# Nanobody variants against 7,8-dihydroneopterin aldolase

The starting design is a nanobody that sets its three CDR loops against a helical face of 7,8-dihydroneopterin aldolase from Candidatus Desantisbacteria, while its framework meets the target's C-terminal tail. All structures and binding changes here are computed predictions, untested by measurement.

Target sequence: MTKDKIILKGMSFYGYHGTSEIERRKGQRYYIDIEMIVDLEKAGRSDELSKTLDYKQACVLVKKIQGGKKYRLLEALAEDTAGALLDKFKEIHDITVKVRKPRPPVGGLIEYAEIEINRMQKPDKAWGSKIR

Starting nanobody, numbered sequentially rather than by an antibody scheme: AVQLQASGGGFVQPGGSLRLSCAASGFQVWLYDTGWFRQAPGKEREFVSSINGVSGTINYADSVKGRFTISRDNSKNTVYLQMNSLRAEDTATYYCAKPGRYDSSYEPGYWGQGTQVTVSS

Folding the sequences together gives this model.
Amino acid sequence: MTKDKIILKGMSFYGYHGTSEIERRKGQRYYIDIEMIVDLEKAGRSDELSKTLDYKQACVLVKKIQGGKKYRLLEALAEDTAGALLDKFKEIHDITVKVRKPRPPVGGLIEYAEIEINRMQKPDKAWGSKIR
Amino acid sequence: AVQLQASGGGFVQPGGSLRLSCAASGFQVWLYDTGWFRQAPGKEREFVSSINGVSGTINYADSVKGRFTISRDNSKNTVYLQMNSLRAEDTATYYCAKPGRYDSSYEPGYWGQGTQVTVSS
């Protein structure tokens, strides 16, 4: 099992996610970190872009997901983000997604709230089981 | 809650055309796979077509290739099945479905109510 990884750290977005009315009306800045376990040997040996994961496309996808709706829970944003990246990039073995809210509405008790999830790549969802 | 509502079925002569719609709620169709299945009386449900959420990859059952076209309108959160050159064997109840994103009870598959397509002279 490879331990090679691609890390996208500190992607910053202004968004309207959250459960409180203030968060959903006024928005806030939040951050998304992505760690993708991907075998990089073929890309490294060949110096060919086609042999690696195009992390620019990964960033574009994350931007589209977080901008596509107002999530109530950061967990749901993270779940959609992980699932979408795993669907788009089959070369990812394992993905970690962190979503960080730097000023959570808890009266200054904490510096930030961050959720972290880990998801593994699944086999292609062929519709082979046509009977439910 | 995830909901899928299929519509657009009806009676049509052989060689005719119909367009089915699957209005989705509770998820965004561009993020999740969706597909069409059909079941004729006395037969098992069979795969017709699918579109992958993020990649947009399209698959067809051999029996419908070249005649049916799946598409979607992300702004309406709706998936379509354009059925051309219809044949008697296409007569069935058509269902739209969303598989679970993960293998397990964590996110099980969902099926809409079906819409009847009848191809007859």

In CDR1, Trp30 and Leu31 cover a patch around target Leu61 and Ile65, and Tyr32 hydrogen-bonds to target Asp80. Val54 of CDR2 sits alongside, while Arg101 and Tyr102 of CDR3 reach target Asp87 and Glu79, respectively. Binder Asp33, Phe37, Phe47, Ser50 and Pro99 surround the tail's Trp127. This design is the current lead until a variant outranks it.

## R101D

Binder Arg101 forms a salt bridge with target Asp87 and hydrogen-bonds to the backbone of target Gly83. With aspartate there, predicted affinity is far lower. The variant has no reliable binding pose, plausibly because it brings a negative charge to an already acidic surface.

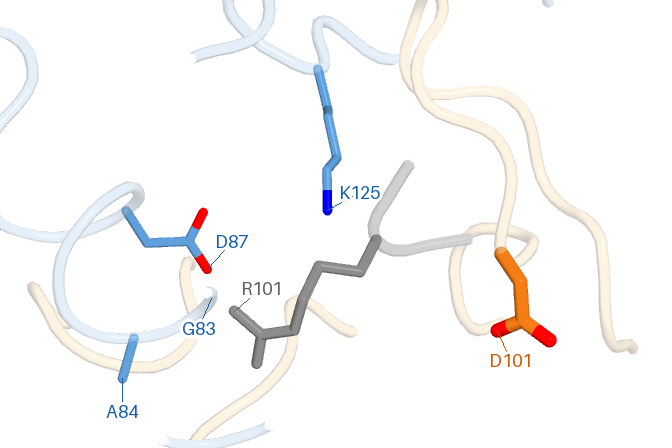
R101D laid onto the earlier pose near target Gly83 and Asp87, with the old side chain gray, the new one orange and target residues blue. Each close-up shows one of several predicted models, with close polar atoms joined by dashes; some don't hold up in repeat predictions, and the text doesn't count them.

## G100A and Y102W

In CDR3, Gly100 grazes target Lys125, while Tyr102 hydrogen-bonds to target Glu79 and rests against target Arg119. The variant ranks lower. The pose shifts, Ala100 finds no steady partner, and Trp102 lies against target Gly83 and Arg119. Loss of the Glu79 bond, along with binder Arg101's bond to Gly83, may account for the decline.

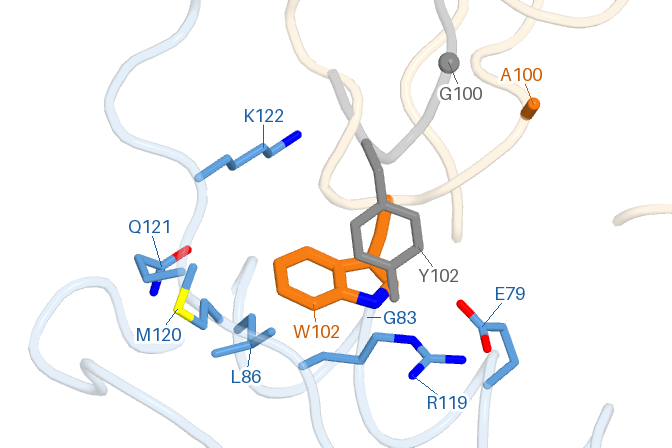
Y102W and G100A near target Glu79, Gly83 and Arg119.

## W30L, G100S and G109D

Binder Trp30 lies across target Leu61, Lys64 and Ile65, whereas the two CDR3 glycines only brush target Lys125 and Arg132. Predicted affinity is lower with these substitutions. No dependable pose emerges; leucine may cover the helix less fully than tryptophan, but its effect is not isolated.

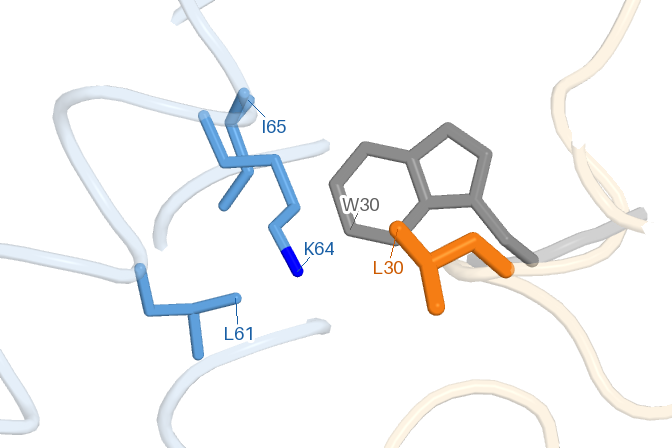
W30L beside target Leu61, Lys64 and Ile65.

## W30F, G35W and Y106K

Phenylalanine replaces Trp30 on the same patch, and the other substitutions alter slight contacts, Gly35 with target Trp127 and Tyr106 with target Arg119. This combination ranks far lower and cannot be placed with confidence. A smaller ring at 30 or crowding near Trp127 could be responsible.

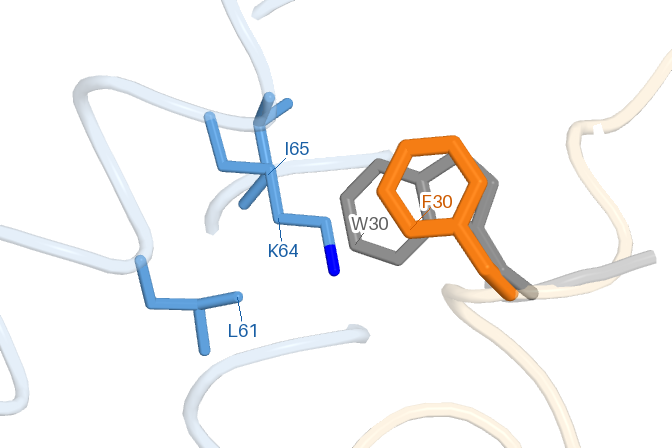
W30F with target Leu61, Lys64 and Ile65.

## S55R

Ser55 in CDR2 has no consistent contact with the target. Arginine gives higher predicted affinity, and this variant becomes the current lead. Arg55 forms salt bridges with target Asp87 and Asp124 and hydrogen-bonds to the Asp87 backbone. Reaching these acids with a long, positive side chain apparently outweighs repulsion from nearby target Lys90.

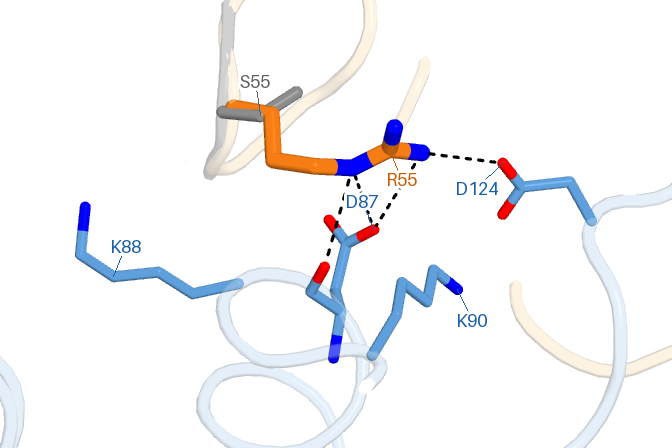
S55R among target Asp87, Lys88, Lys90 and Asp124.

## W30L, D33A and G100R

Binder Trp30 spans its helical patch, Asp33 sits near the like charge of target Asp87, and Gly100 skims target Lys125. The variant ranks far below the current lead. In a shifted pose, Leu30 retains only target Lys64, Ala33 meets target Trp127, and Arg100 has no stable partner. Lost hydrophobic coverage probably outweighs any relief from removing the acid.

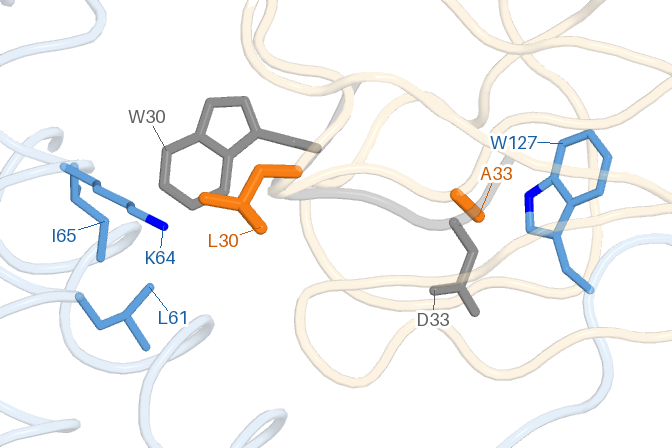
W30L and D33A with target Leu61, Lys64, Ile65 and Trp127.

## T34M and A97L

Thr34 in CDR1 and Ala97 at the base of CDR3 both lie at the fringe of target Trp127. The pair of substitutions ranks higher and is carried forward. Met34 stays marginal, Leu97 reaches target Ile131, and binder Gly26 and Gln28 gain hydrogen bonds to target Lys69 and Ile65, respectively. Added nonpolar contact or a reseated CDR1 could explain the gain.

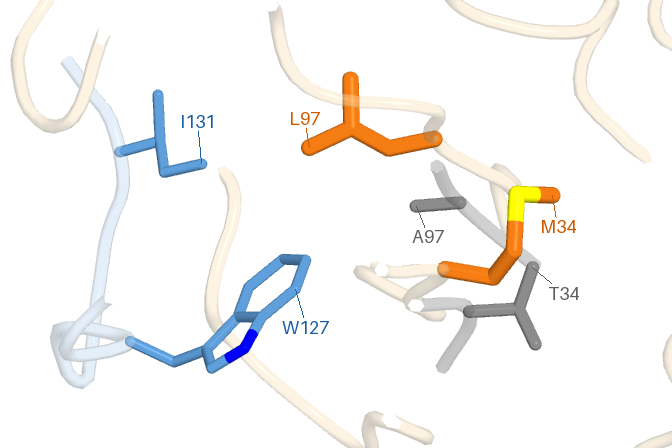
A97L and T34M near target Trp127 and Ile131.

## G100S

Binder Gly100, only just in contact with target Lys125, now changes alone. Predicted affinity is essentially unchanged, so the current lead stays. The Ser100 backbone hydrogen-bonds to Lys125, but that bond seems to bring little net benefit, perhaps because it replaces one to water.

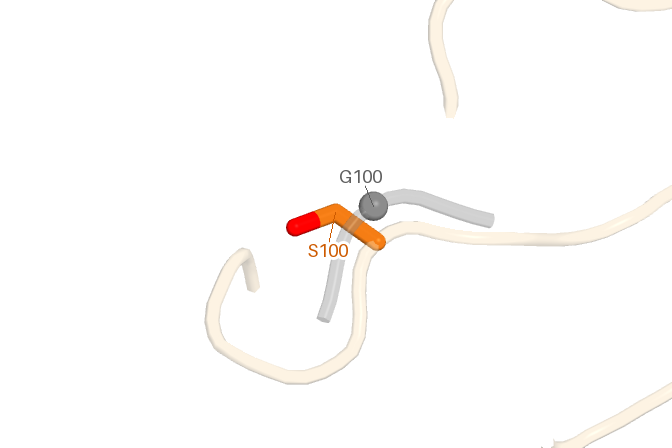
G100S, with no target residue close enough to be drawn.

## W30D, N52M and R55H

Binder Trp30 covers the nonpolar helix patch, Asn52 grazes target Trp127, and Arg55 pairs with target Asp87 and Asp124. Replacing all three leaves predicted affinity far lower. Asp30 forms a salt bridge with target Lys64 and Met52 meets Trp127, while His55 keeps the backbone bond to Asp87 but neither salt bridge. The new contacts seem a poor exchange for a large aromatic ring and a well-paired charge.

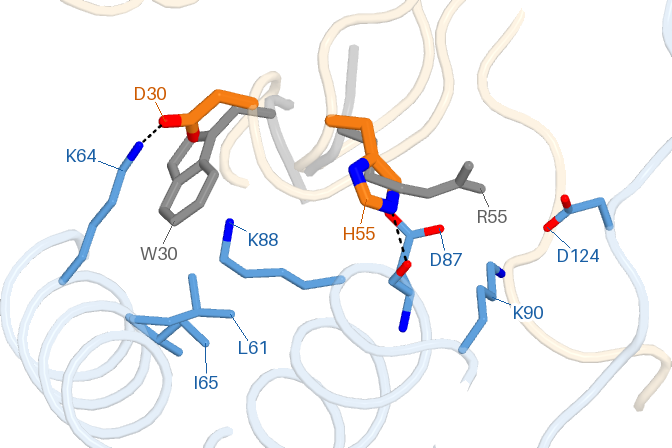
R55H and W30D with target Leu61, Lys64, Asp87 and Asp124.

## D33V, G53Y and R101Y

In the current lead, Asp33 rests against target Trp127, Gly53 brushes target Asp87, and Arg101 lies on target Gly83 while pairing with target Asp80. The variant ranks far lower. Without a trustworthy pose, contacts cannot assign the cause, though tyrosine may not fit where CDR2 had glycine.

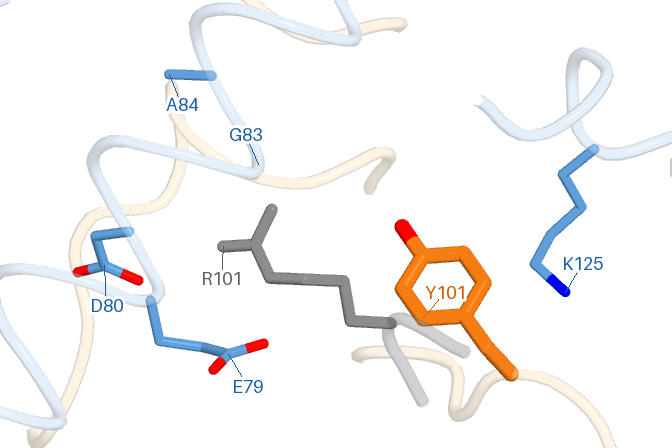
R101Y laid onto the earlier pose near target Glu79, Asp80 and Gly83.

## L31R

Binder Leu31 nestles against target Ile65 and Asp80. Arginine here makes predicted affinity far lower, and the pose becomes uncertain. Despite the nearby acid, this site appears to need a compact nonpolar side chain, since burying a long, charged one is costly.

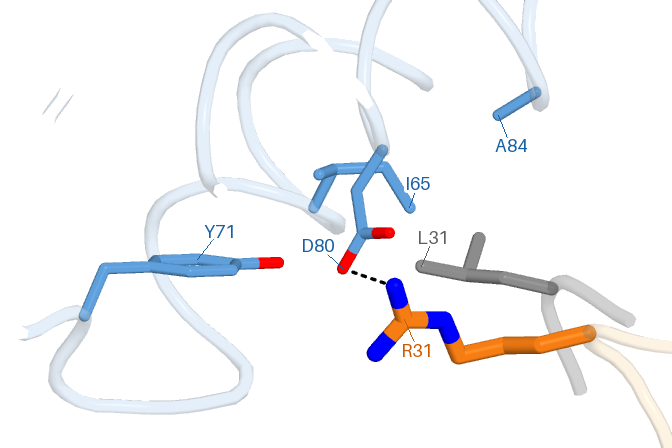
L31R among target Ile65, Tyr71, Asp80 and Ala84.

## S50L, Y102M and D103W

Binder Ser50 hydrogen-bonds to target Trp127, Tyr102 contacts target Glu79, Arg119 and Lys122, and Asp103 has no regular partner. Together the substitutions rank far lower. Leu50 touches Trp127 without the hydrogen bond, Met102 moves to target Lys125, and Trp103 meets Lys122. The added bulk probably fails to replace the serine's bond and the tyrosine's fit.

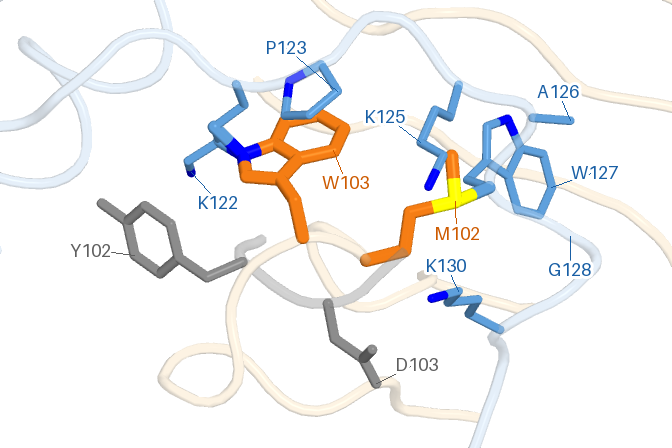
Y102M and D103W near target Lys122 and Lys125, with the old binder laid onto the new pose.

## P99G, G100S and S104D

Within CDR3, Pro99 lies against target Lys125 and Trp127, Gly100 skims Lys125, and Ser104 makes no lasting contact. Predicted affinity is higher, and all three substitutions enter the current lead. Ser100 bonds to Lys125 through both backbone and side chain, Gly99 scarcely reaches Trp127, and Asp104 stays free. Binder Arg55 also gains contact with target Lys88. Since G100S alone is neutral, removing the rigid proline may let the serine settle better, although Asp104 could also contribute.

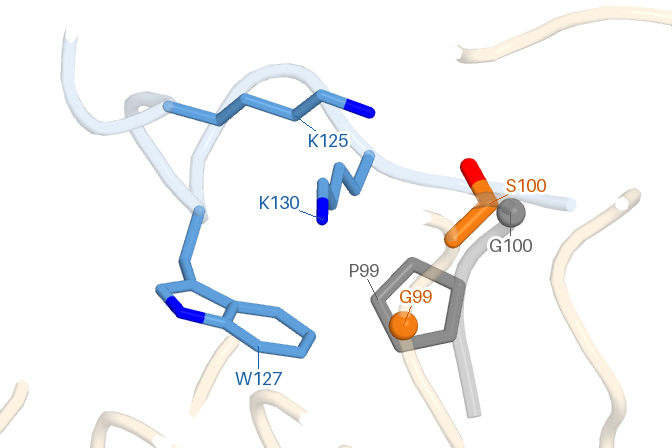
P99G and G100S beside target Lys125 and Trp127.

## Q28E and G53H

Binder Gln28 hydrogen-bonds to target Tyr71 and the Ile65 backbone and leans on target Gly68 and Lys69; binder Gly53 lightly touches target Asp87. This variant falls far lower in rank. Glu28 keeps only Lys69, His53 has no steady contact, and binder Val54 and Arg55 lose hydrogen bonds to Asp87. A side chain at 53 may distort CDR2, compounding the losses in CDR1.

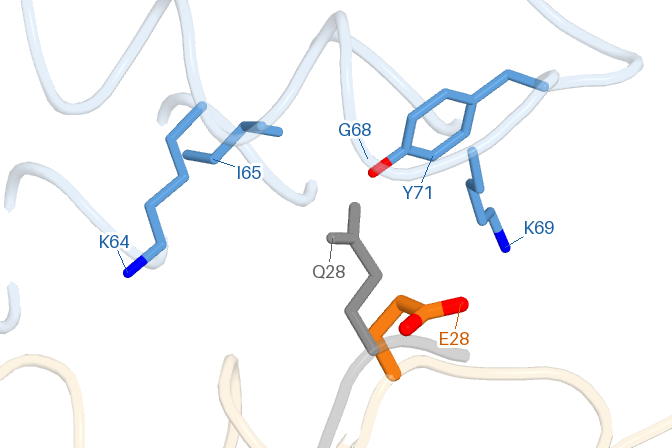
Q28E near target Ile65, Gly68, Lys69 and Tyr71.

## Y32A, D33T and S100T

Binder Tyr32 hydrogen-bonds to target Asp80, Asp33 contacts target Trp127, and Ser100 bonds to target Lys125. The result is lower predicted affinity. Thr33 preserves the Trp127 contact, but Ala32 and Thr100 disengage, and binder Arg101 trades its Asp80 salt bridge for a bond to the target Met120 backbone. Releasing Asp80 and Lys125 is the likely cost.

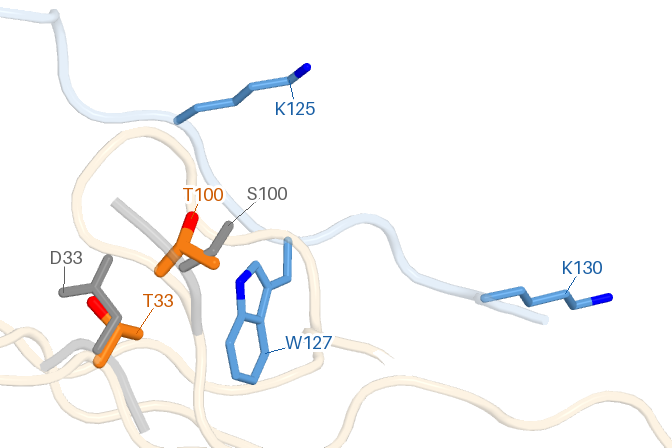
D33T and S100T with target Lys125 and Trp127.

## W30L, D33A and V54F

Binder Trp30 and Val54 share target Leu61, with Val54 also fitting against target Ala84, Asp87 and Lys88; binder Asp33 borders target Trp127. The variant ranks far lower and yields no convincing pose. Shrinking one hydrophobic side chain while enlarging the other may spoil the fit to the helices.

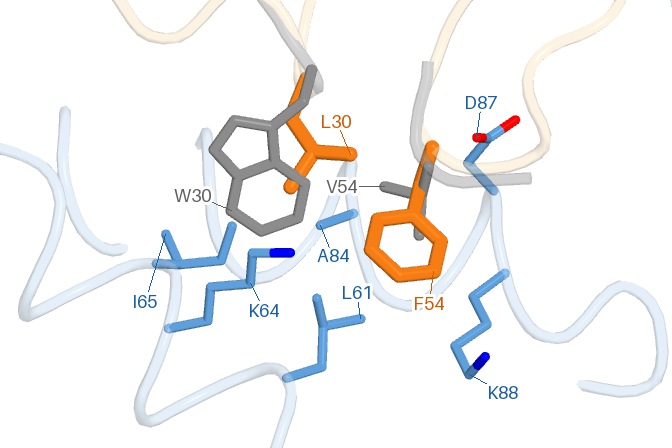
V54F and W30L near target Leu61, Ile65, Ala84 and Lys88.

## Q28T, L97A and R101Y

Binder Gln28 bonds to target Ile65 and Tyr71, Leu97 now rests on target Trp127, and Arg101 pairs with target Asp80. Predicted affinity is far higher, making this the current lead. Tyr101 lies against target Leu86, Arg119 and Lys122, hydrogen-bonds to the target Met120 backbone, and bonds to Lys122 through its own backbone. Binder Tyr102 gains a bond to Arg119, and binder Ser105 and Tyr106 engage target Ala126.

Thr28 and Ala97 make only faint contact, so a better-seated CDR3 is the likeliest explanation, though no substitution is isolated. R101Y also appears in the much lower-ranked variant with D33V and G53Y, suggesting that its surroundings matter.

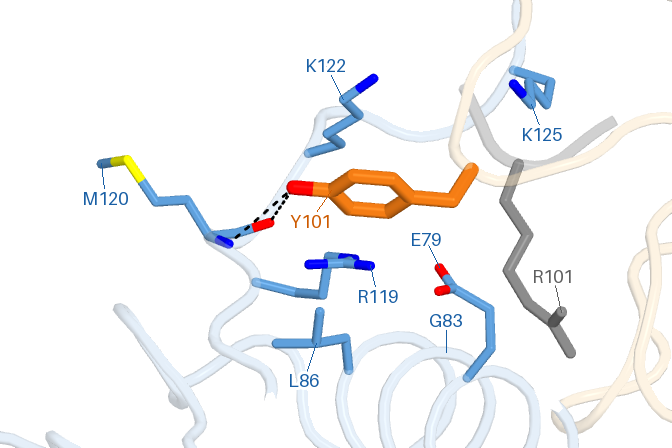
R101Y among target Leu86, Arg119, Met120 and Lys122.

## The resulting design

This last variant is the best overall and ranks far higher than the start. It carries Q28T, T34M, S55R, P99G, G100S, R101Y and S104D, with position 97 back at alanine.

Final sequence: AVQLQASGGGFVQPGGSLRLSCAASGFTVWLYDMGWFRQAPGKEREFVSSINGVRGTINYADSVKGRFTISRDNSKNTVYLQMNSLRAEDTATYYCAKGSYYDDSYEPGYWGQGTQVTVSS

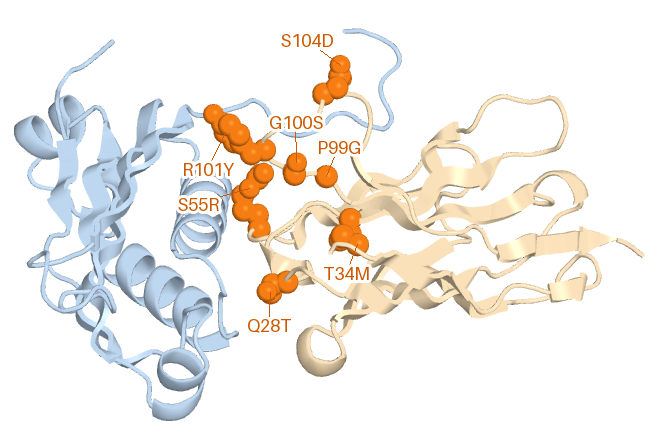
The whole final complex, with the target pale blue, the binder pale orange and side chains that differ from the start as orange spheres.

## What this target wants from a binder

On the target's helices, the predictions favor a large aromatic at binder position 30, compact hydrophobic residues at 31 and 54, and Tyr32 bonded to target Asp80. Every variant replacing Trp30 ranks lower, although each carries other substitutions. Arginine at 55, reaching target Asp87 and Asp124, is the one gain shown by a single substitution.

Along the target's strand and tail, the predictions favor tyrosines at binder positions 101 and 102, which offer both ring surface and hydrogen bonds, preceded by small Gly99 and Ser100. Binder Asp33, Phe37, Phe47, Ser50 and Pro108 cradle target Trp127, and binder Glu107 pairs with target Arg132.

The predictions argue most directly against aspartate at 101 and arginine at 31. Combined substitutions also suggest avoiding bulky residues at 53 or 54 and leaving Tyr32 and Tyr102 in place.